Scientist: The target is an Hpt domain-containing protein from Pseudodesulfovibrio: MTRDLFDDKQFLASIAYDDELAVELIDAFLEDAPRRVRDLDAALEAGRAETAAKLSHSLKGMCGVVRSDSLSRLALEMEYAGREGRLDALREKFVRFTDALDQVAGLMTAFKREH

The starting minibinder is: PSPVKDRLANRIQERLIEKLKEKFGGEDVEELEEQVKEYFGERRDEFLDEFLESPEPEPVIIIEIEDLEEDESVSYLMQNENGNPVKILVRKPQ

Predicted starting complex, target first:
């Protein structure tokens, strides 16, 4: 569901309806998430499971702040797969993560236009 | 380092300092503010982990600073990722 991708009402409530902070957090997320995705892709290409798990953990935290349940769950699954050394499983979830991230980015861009 | 988490922590720090200035204005508040800044300089990651991920239904995060009196405190209320209120309380060590 779209709310699972980005829950804008919960996000605003979580930061006491501070619209300025909301825009700042979304800007930081949209700027930083693509870099972390590129780093994670490189770690997967290099077969570096522990590095991929650490990057997945960082993504999970970022996604939690901006209230994307879908991205947080995928990042947690990716982290767990990386800790087990299961790189094929991690790659499968990573594809789903990047597809969902594109949708989240669109929702966040629309959110910024309204706030 | 997470720019998203850093901005969240910085804003919470600013709000706590604003509350200190409102309640304890005058020349002595600067020592209180420095102690809050020191806390966020030293324990930022610990604070963020508890704020964002606490399993408690109504978490209270306590920031202890020495220069407050026993009956002095400031607090700030936000919500965690589960929608539960999180109270951030600045007080004297117990």
């Amino acid at each position: 569901m779209t709310r699972d991708l980005f829950d804008d009402k919960q996000f605003l409530a979580s930061i006491a309806y501070d619209d300025e902070l909301a825009v700042e957090l979304i800007d930081a997320f949209l700027e930083d998430a693509p870099r972390r995705v590129r780093d994670l892709d490189a770690a997967l290409e290099a077969g570096r499971a522990e590095t991929a798990a650490k990057l997945s953990h960082s993504l999970k935290g970022m996604c939690g702040v901006v209230r994307s349940d879908s991205l947080s769950r995928l990042a947690l699954e990716m982290e767990y797969a990386g800790r087990e050394g299961r790189l094929d499983a991690l790659r499968e979830k990573f594809v789903r993560f990047t597809d969902a991230l594109d949708q989240v980015a669109g929702l966040m861009t629309a959110f910024k236009r309204e706030h | 380092p997470s720019p998203v988490k850093d901005r969240l922590a910085n804003r919470i720090q600013e709000r706590l300092i604003e509350k200190l200035k409102e309640k304890f204005g005058g020349e002595d508040v600067e020592e209180l503010e420095e102690q809050v800044k020191e806390y966020f300089g030293e324990r930022r990651d610990e604070f963020l982990d508890e704020f964002l991920e606490s399993p408690e239904p109504e978490p209270v995060i306590i920031i202890e600073i020495e220069d407050l009196e026993e009956d002095e405190s400031v607090s700030y209320l936000m919500q965690n990722e589960n929608g539960n209120p999180v109270k951030i309380l600045v007080r004297k060590p117990q």

Where do they meet?

Colleague: On a mostly helical target surface, where nonpolar Ile15, Leu21, Ala28, Phe29 and Val65 lie among charged residues such as Asp18, Glu24, Asp32 and Arg67. The binder mainly uses its first helix and second strand. Every structure and binding effect here is a computed prediction, with nothing measured.

Scientist: The starting design is our reference. What does R11Q/E53L do? Binder Arg11 forms salt bridges with target Asp18 and Glu24 and rests against Leu21, while binder Glu53 pairs with target Lys60.

Colleague: It is predicted to bind more weakly, with no reliable pose. Both edits remove a charge that has an opposite partner, so either could be responsible.

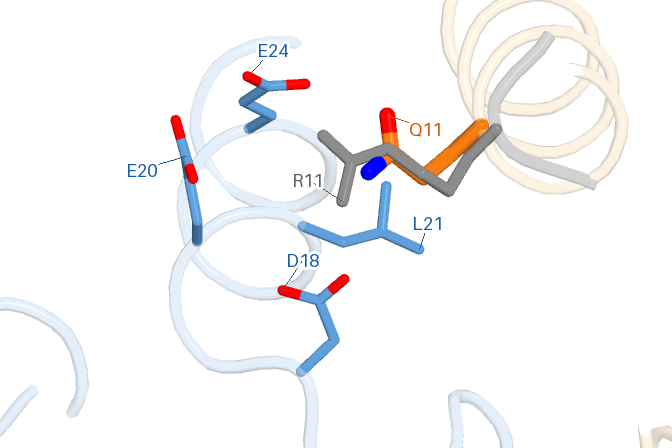
R11Q near target Asp18, Glu20, Leu21 and Glu24, with the old side chain gray, the new one orange and target residues blue. Only one of the repeated predictions is pictured each time, with dashes for its possible hydrogen bonds; the text counts only contacts that most of the models share.

Scientist: And S2Y/R11Y? This replaces the same arginine along with binder Ser2, which grazes target Arg36 and Met62.

Colleague: The pair is predicted to destabilize the complex, and the binder's placement becomes uncertain. Tyrosine cannot supply arginine's charge, though bulk at position 2 may also matter.

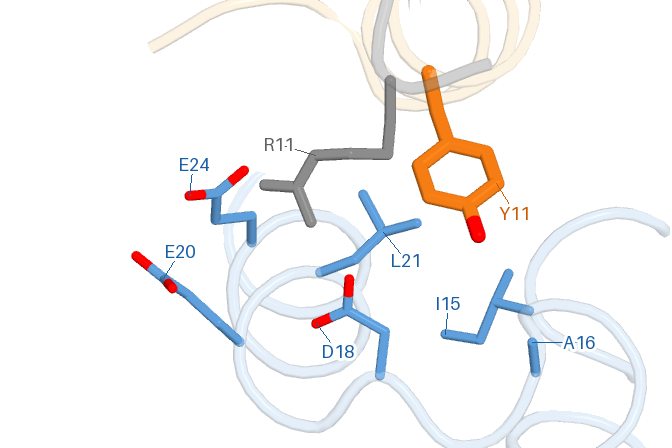
R11Y beside target Asp18, Leu21 and Glu24.

Scientist: Binder Asn80, on the second strand, has a backbone hydrogen bond with target Arg67. What about N80W?

Colleague: It is predicted to bind more weakly and has no dependable pose. A backbone bond needn't rely on the side chain, so perhaps the large ring disturbs how the strand sits.

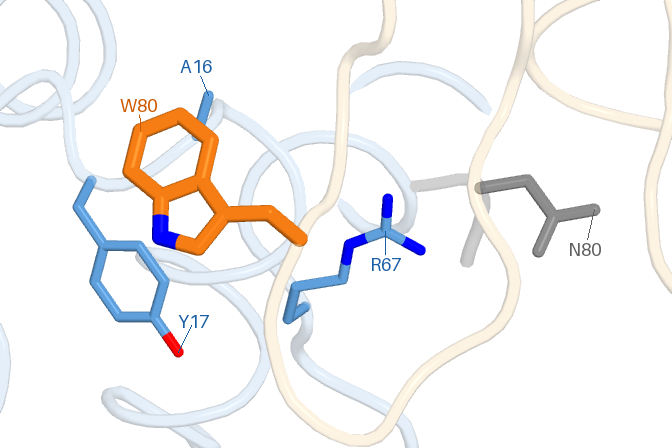
N80W laid onto the earlier design's pose, near target Ala16, Tyr17 and Arg67.

Scientist: How does R7N/R11Q fare? Binder Arg7 lies against target Glu24, one of Arg11's partners.

Colleague: It too is predicted to bind more weakly, without a clear placement. Removing two positive charges beside an acidic patch is a plausible cause.

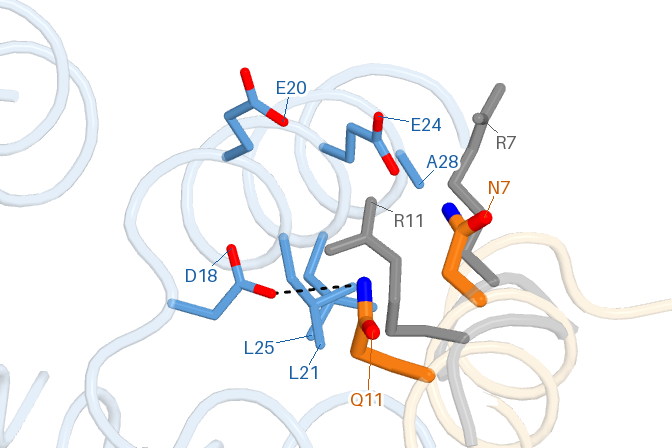
R7N/R11Q near target Asp18, Leu21, Glu24 and Ala28.

Scientist: Consider P3L/G83N. Binder Pro3 contacts target Asp32, and binder Gly83 only skims target Gln10.

Colleague: This design is predicted to bind more tightly and becomes the reference. Leu3 reaches target Ala28, Glu31 and Asp32, with a backbone hydrogen bond to Asp32. Asn83 fits against Gln10 and hydrogen-bonds to Arg67. Either addition could outweigh the contacts lost elsewhere, which include the bridge from binder Arg11 to target Glu24.

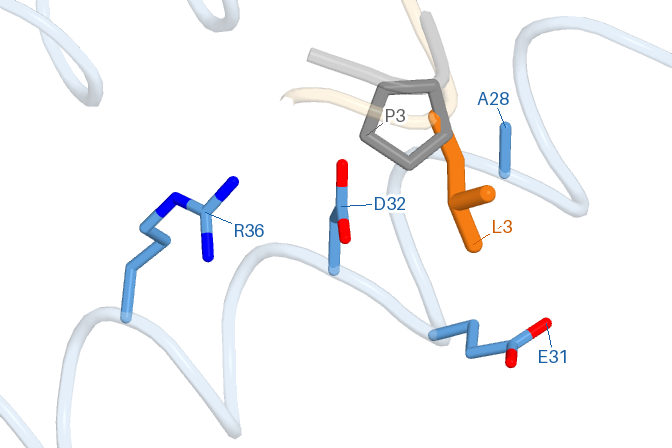
P3L beside target Ala28, Glu31, Asp32 and Arg36.

Scientist: What happens with P1M/L8Q? Binder Pro1 has a backbone hydrogen bond to target Arg36, and binder Leu8 leans on target Val65.

Colleague: Binding is predicted to be far weaker, and no trustworthy pose emerges. Putting a polar amide against a nonpolar valine may be costly, but the two edits aren't separated.

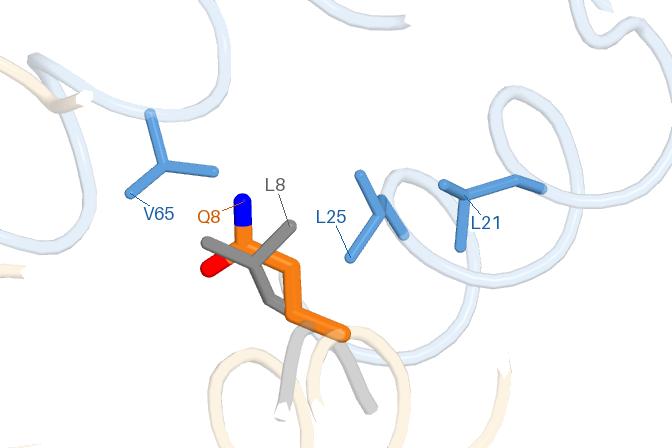
L8Q near target Leu21, Leu25 and Val65.

Scientist: And S2T/R7G? Binder Ser2 brushes target Asp32, Arg36 and Met62, while binder Arg7 now hydrogen-bonds to the backbone of target Glu24.

Colleague: They are predicted to destabilize the complex, leaving its geometry unresolved. Glycine has no side chain to make that bond and tends to loosen helices, which could explain it.

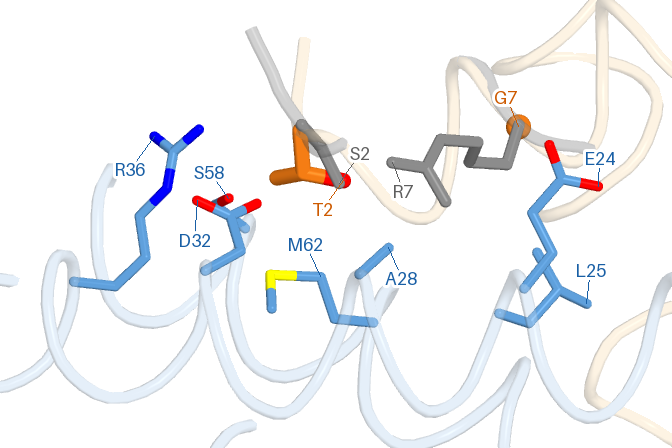
S2T/R7G near target Glu24, Asp32, Arg36 and Met62.

Scientist: What about L3A/R15P? Binder Leu3 covers target Ala28, Glu31 and Asp32, and binder Arg15 bridges to target Asp18.

Colleague: That design is predicted to bind much more weakly, with no credible pose. Alanine offers less surface than leucine, and proline inside a helix disrupts backbone hydrogen bonding. Both may contribute.

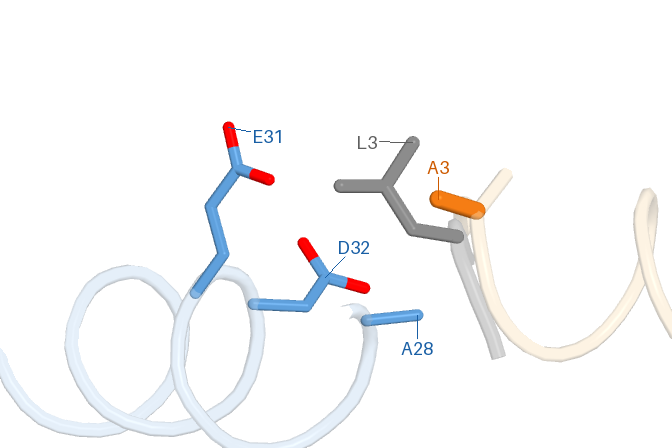
L3A beside target Ala28, Glu31 and Asp32.

Scientist: Take R11Y/Q79I. Binder Arg11 currently pairs with target Asp18 and Glu20 and touches Leu21. Binder Gln79 lies against target Ser14, their backbones hydrogen-bonded.

Colleague: It is predicted to bind more weakly. Tyr11 keeps the Leu21 contact without the salt bridges, Ile79 only grazes Ser14 and Arg67, and binder Arg15 loses its bridge too. New contacts from binder Lys5 and Glu81 apparently don't compensate.

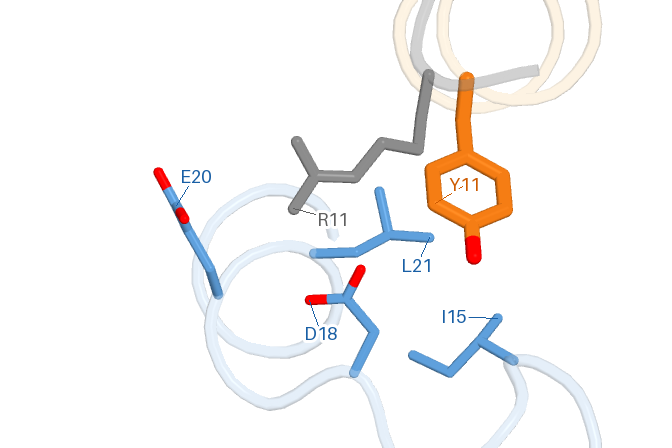
R11Y near target Ile15, Asp18, Glu20 and Leu21.

Scientist: And S2N/R15I? Binder Ser2 still has only glancing contacts, and binder Arg15 has its bridge to target Asp18.

Colleague: This pair is predicted to stabilize the complex, so it becomes the reference. Asn2 settles against target Met62, while Ile15 hardly reaches Asp18. That bridge seems dispensable here, perhaps because binder Arg11 also serves Asp18. Which edit brings the gain is unclear.

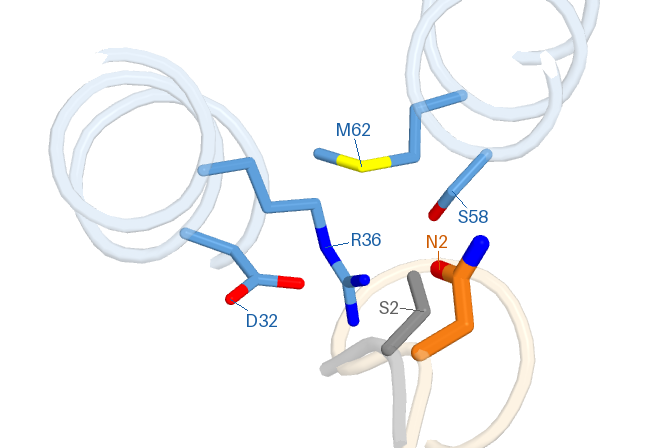
S2N near target Asp32, Arg36, Ser58 and Met62.

Scientist: Binder Glu81, in a loop, makes only faint contact with target Lys60, Gly61 and Arg67. What does E81L do?

Colleague: It is predicted to bind far more tightly and is carried forward as the reference. Leu81 nestles against target Gly64 and Val65. Binder Leu52 also gains contact with Val65, and binder Gln79 and Asn83 with target Gln10. Leucine probably covers a nonpolar patch where a carboxylate would be costly to bury, steadying nearby contacts as well.

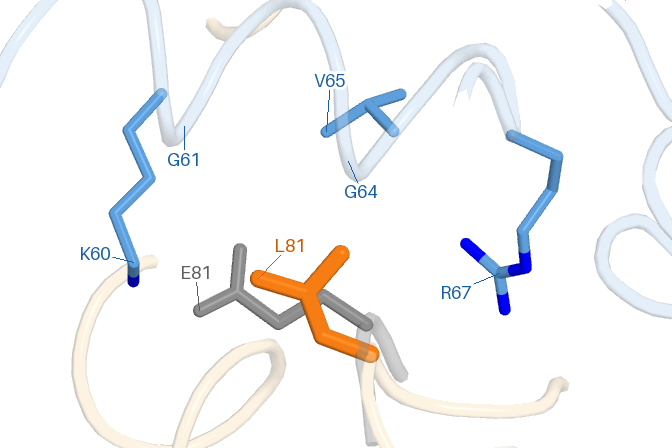
E81L near target Lys60, Gly64, Val65 and Arg67.

Scientist: How about R11W/I15L? Binder Arg11 holds target Asp18 and Leu21, while binder Ile15 just brushes Asp18.

Colleague: They are predicted to destabilize the complex greatly. Trp11 contacts target Ile15 and Leu21 and hydrogen-bonds to Asp18, but Leu15 has no lasting contact. Although binder Arg7 gains a bridge to target Glu24, binder Met78 leaves target Ile15, and binder Gln79 loses its bonds to Gln10 and Ser14. The bulky ring may displace the strand.

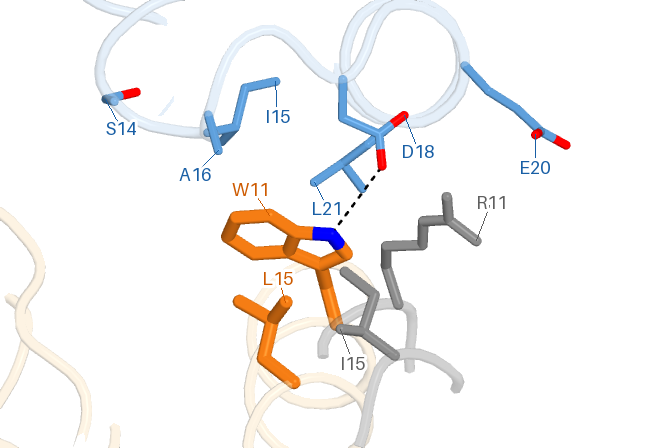
R11W/I15L near target Ser14, Ile15, Asp18 and Leu21.

Scientist: And R7W/L77T? Binder Arg7 now lightly touches target Leu21, Glu24, Leu25 and Ala28, and binder Leu77 skims target Ala16.

Colleague: The design is predicted to bind far more weakly. Trp7 lies against Glu24 and Ala28, and Thr77 still skims Ala16, so the contacts don't explain the drop.

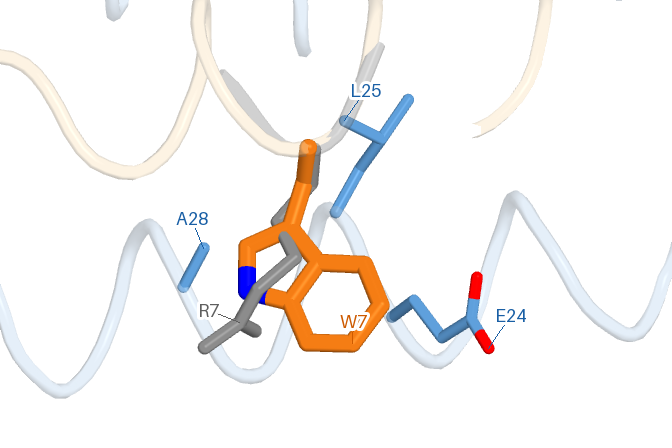
R7W beside target Glu24, Leu25 and Ala28.

Scientist: What does P1N do to binder Pro1's backbone hydrogen bond with target Arg36?

Colleague: It is predicted to bind about as tightly, and the reference stays. Asn1 keeps the bond, presumably because the main chain supplies it. That hints that L8Q caused the earlier loss with P1M/L8Q, although methionine may behave differently.

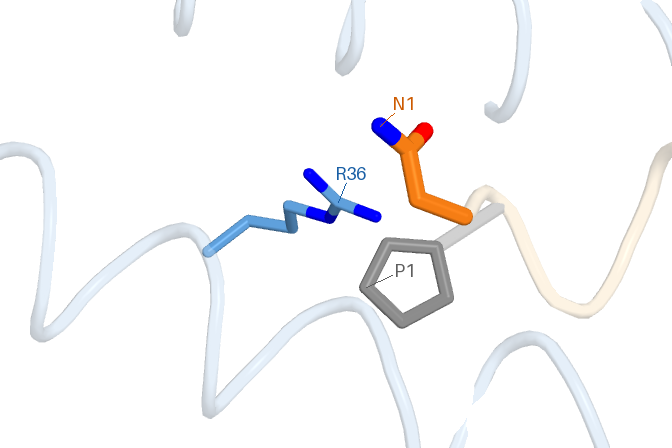
P1N beside target Arg36.

Scientist: Binder Asn83 sits against target Gln10 and hydrogen-bonds to both Gln10 and Arg67. What about N83F?

Colleague: This edit alone is predicted to destabilize the complex severely, with no reliable pose. A phenyl ring cannot replace the amide's hydrogen bonds and may crowd this polar spot.

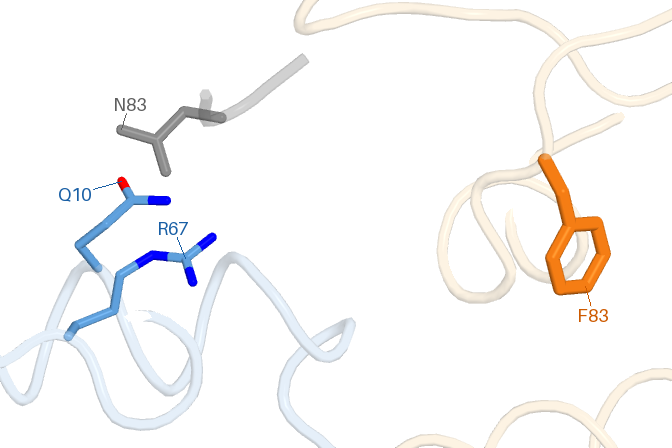
N83F laid onto the earlier design's pose, near target Gln10 and Arg67.

Scientist: And R11L/Y76Q? Binder Arg11 engages target Asp18 and Leu21, while binder Tyr76 grazes target Ile15 and Ala16.

Colleague: It is predicted to bind much more weakly, and its placement is uncertain. Leucine might suit Leu21 but cannot pair with Asp18. Losing the tyrosine could also unsettle the binder's strand.

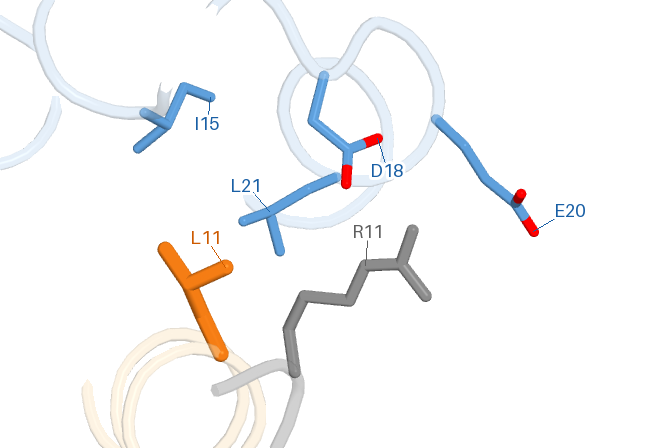
R11L near target Ile15, Asp18, Glu20 and Leu21.

Scientist: Which design comes out best overall?

Colleague: The one carrying S2N/P3L/R15I/E81L/G83N, which has a confidently modelled interface and is predicted to bind far more tightly than the start: PNLVKDRLANRIQEILIEKLKEKFGGEDVEELEEQVKEYFGERRDEFLDEFLESPEPEPVIIIEIEDLEEDESVSYLMQNLNNNPVKILVRKPQ

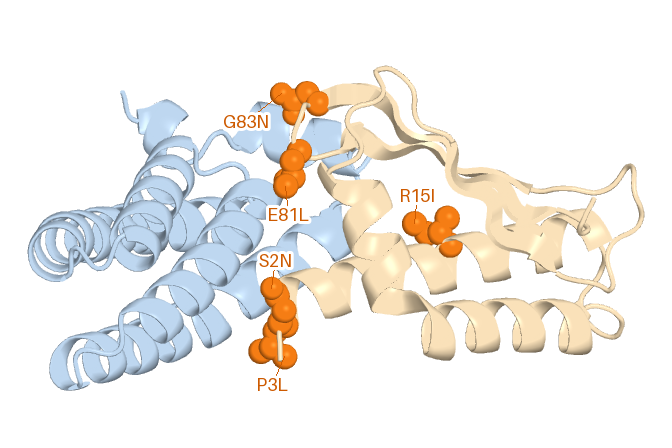
The whole final complex, with the target pale blue, the binder pale orange and side chains that differ from the start as orange spheres.

Scientist: So what does this target want from a binder?

Colleague: The predictions favor nonpolar side chains over its nonpolar patches. The clearest case is binder Leu81 on target Gly64 and Val65. Binder Leu3 covers target Ala28, and Asn2 meets Met62, though neither edit is tested alone. Binder Val4 on Ala28, Phe29, Met62 and Val65, Leu52 on Val65, and Met78 on target Ile15 complete that packing, but are never varied.

They also favor matched polar partners: a small amide at binder position 83 for target Gln10 and Arg67, and Gln79 and Asn80 holding the strand against Ser14 and Arg67. Arginine seems to suit position 11, reaching both Asp18 and Leu21. Every design replacing it is predicted to bind more weakly, though each carries a second edit. Position 1 tolerates asparagine, and position 15 can do without its charge.

The predictions argue against large rings at binder positions 80 and 83 and a return to glutamate at 81. Less certainly, they disfavor replacing Arg7, a polar residue at position 8, and glycine or proline within the first helix.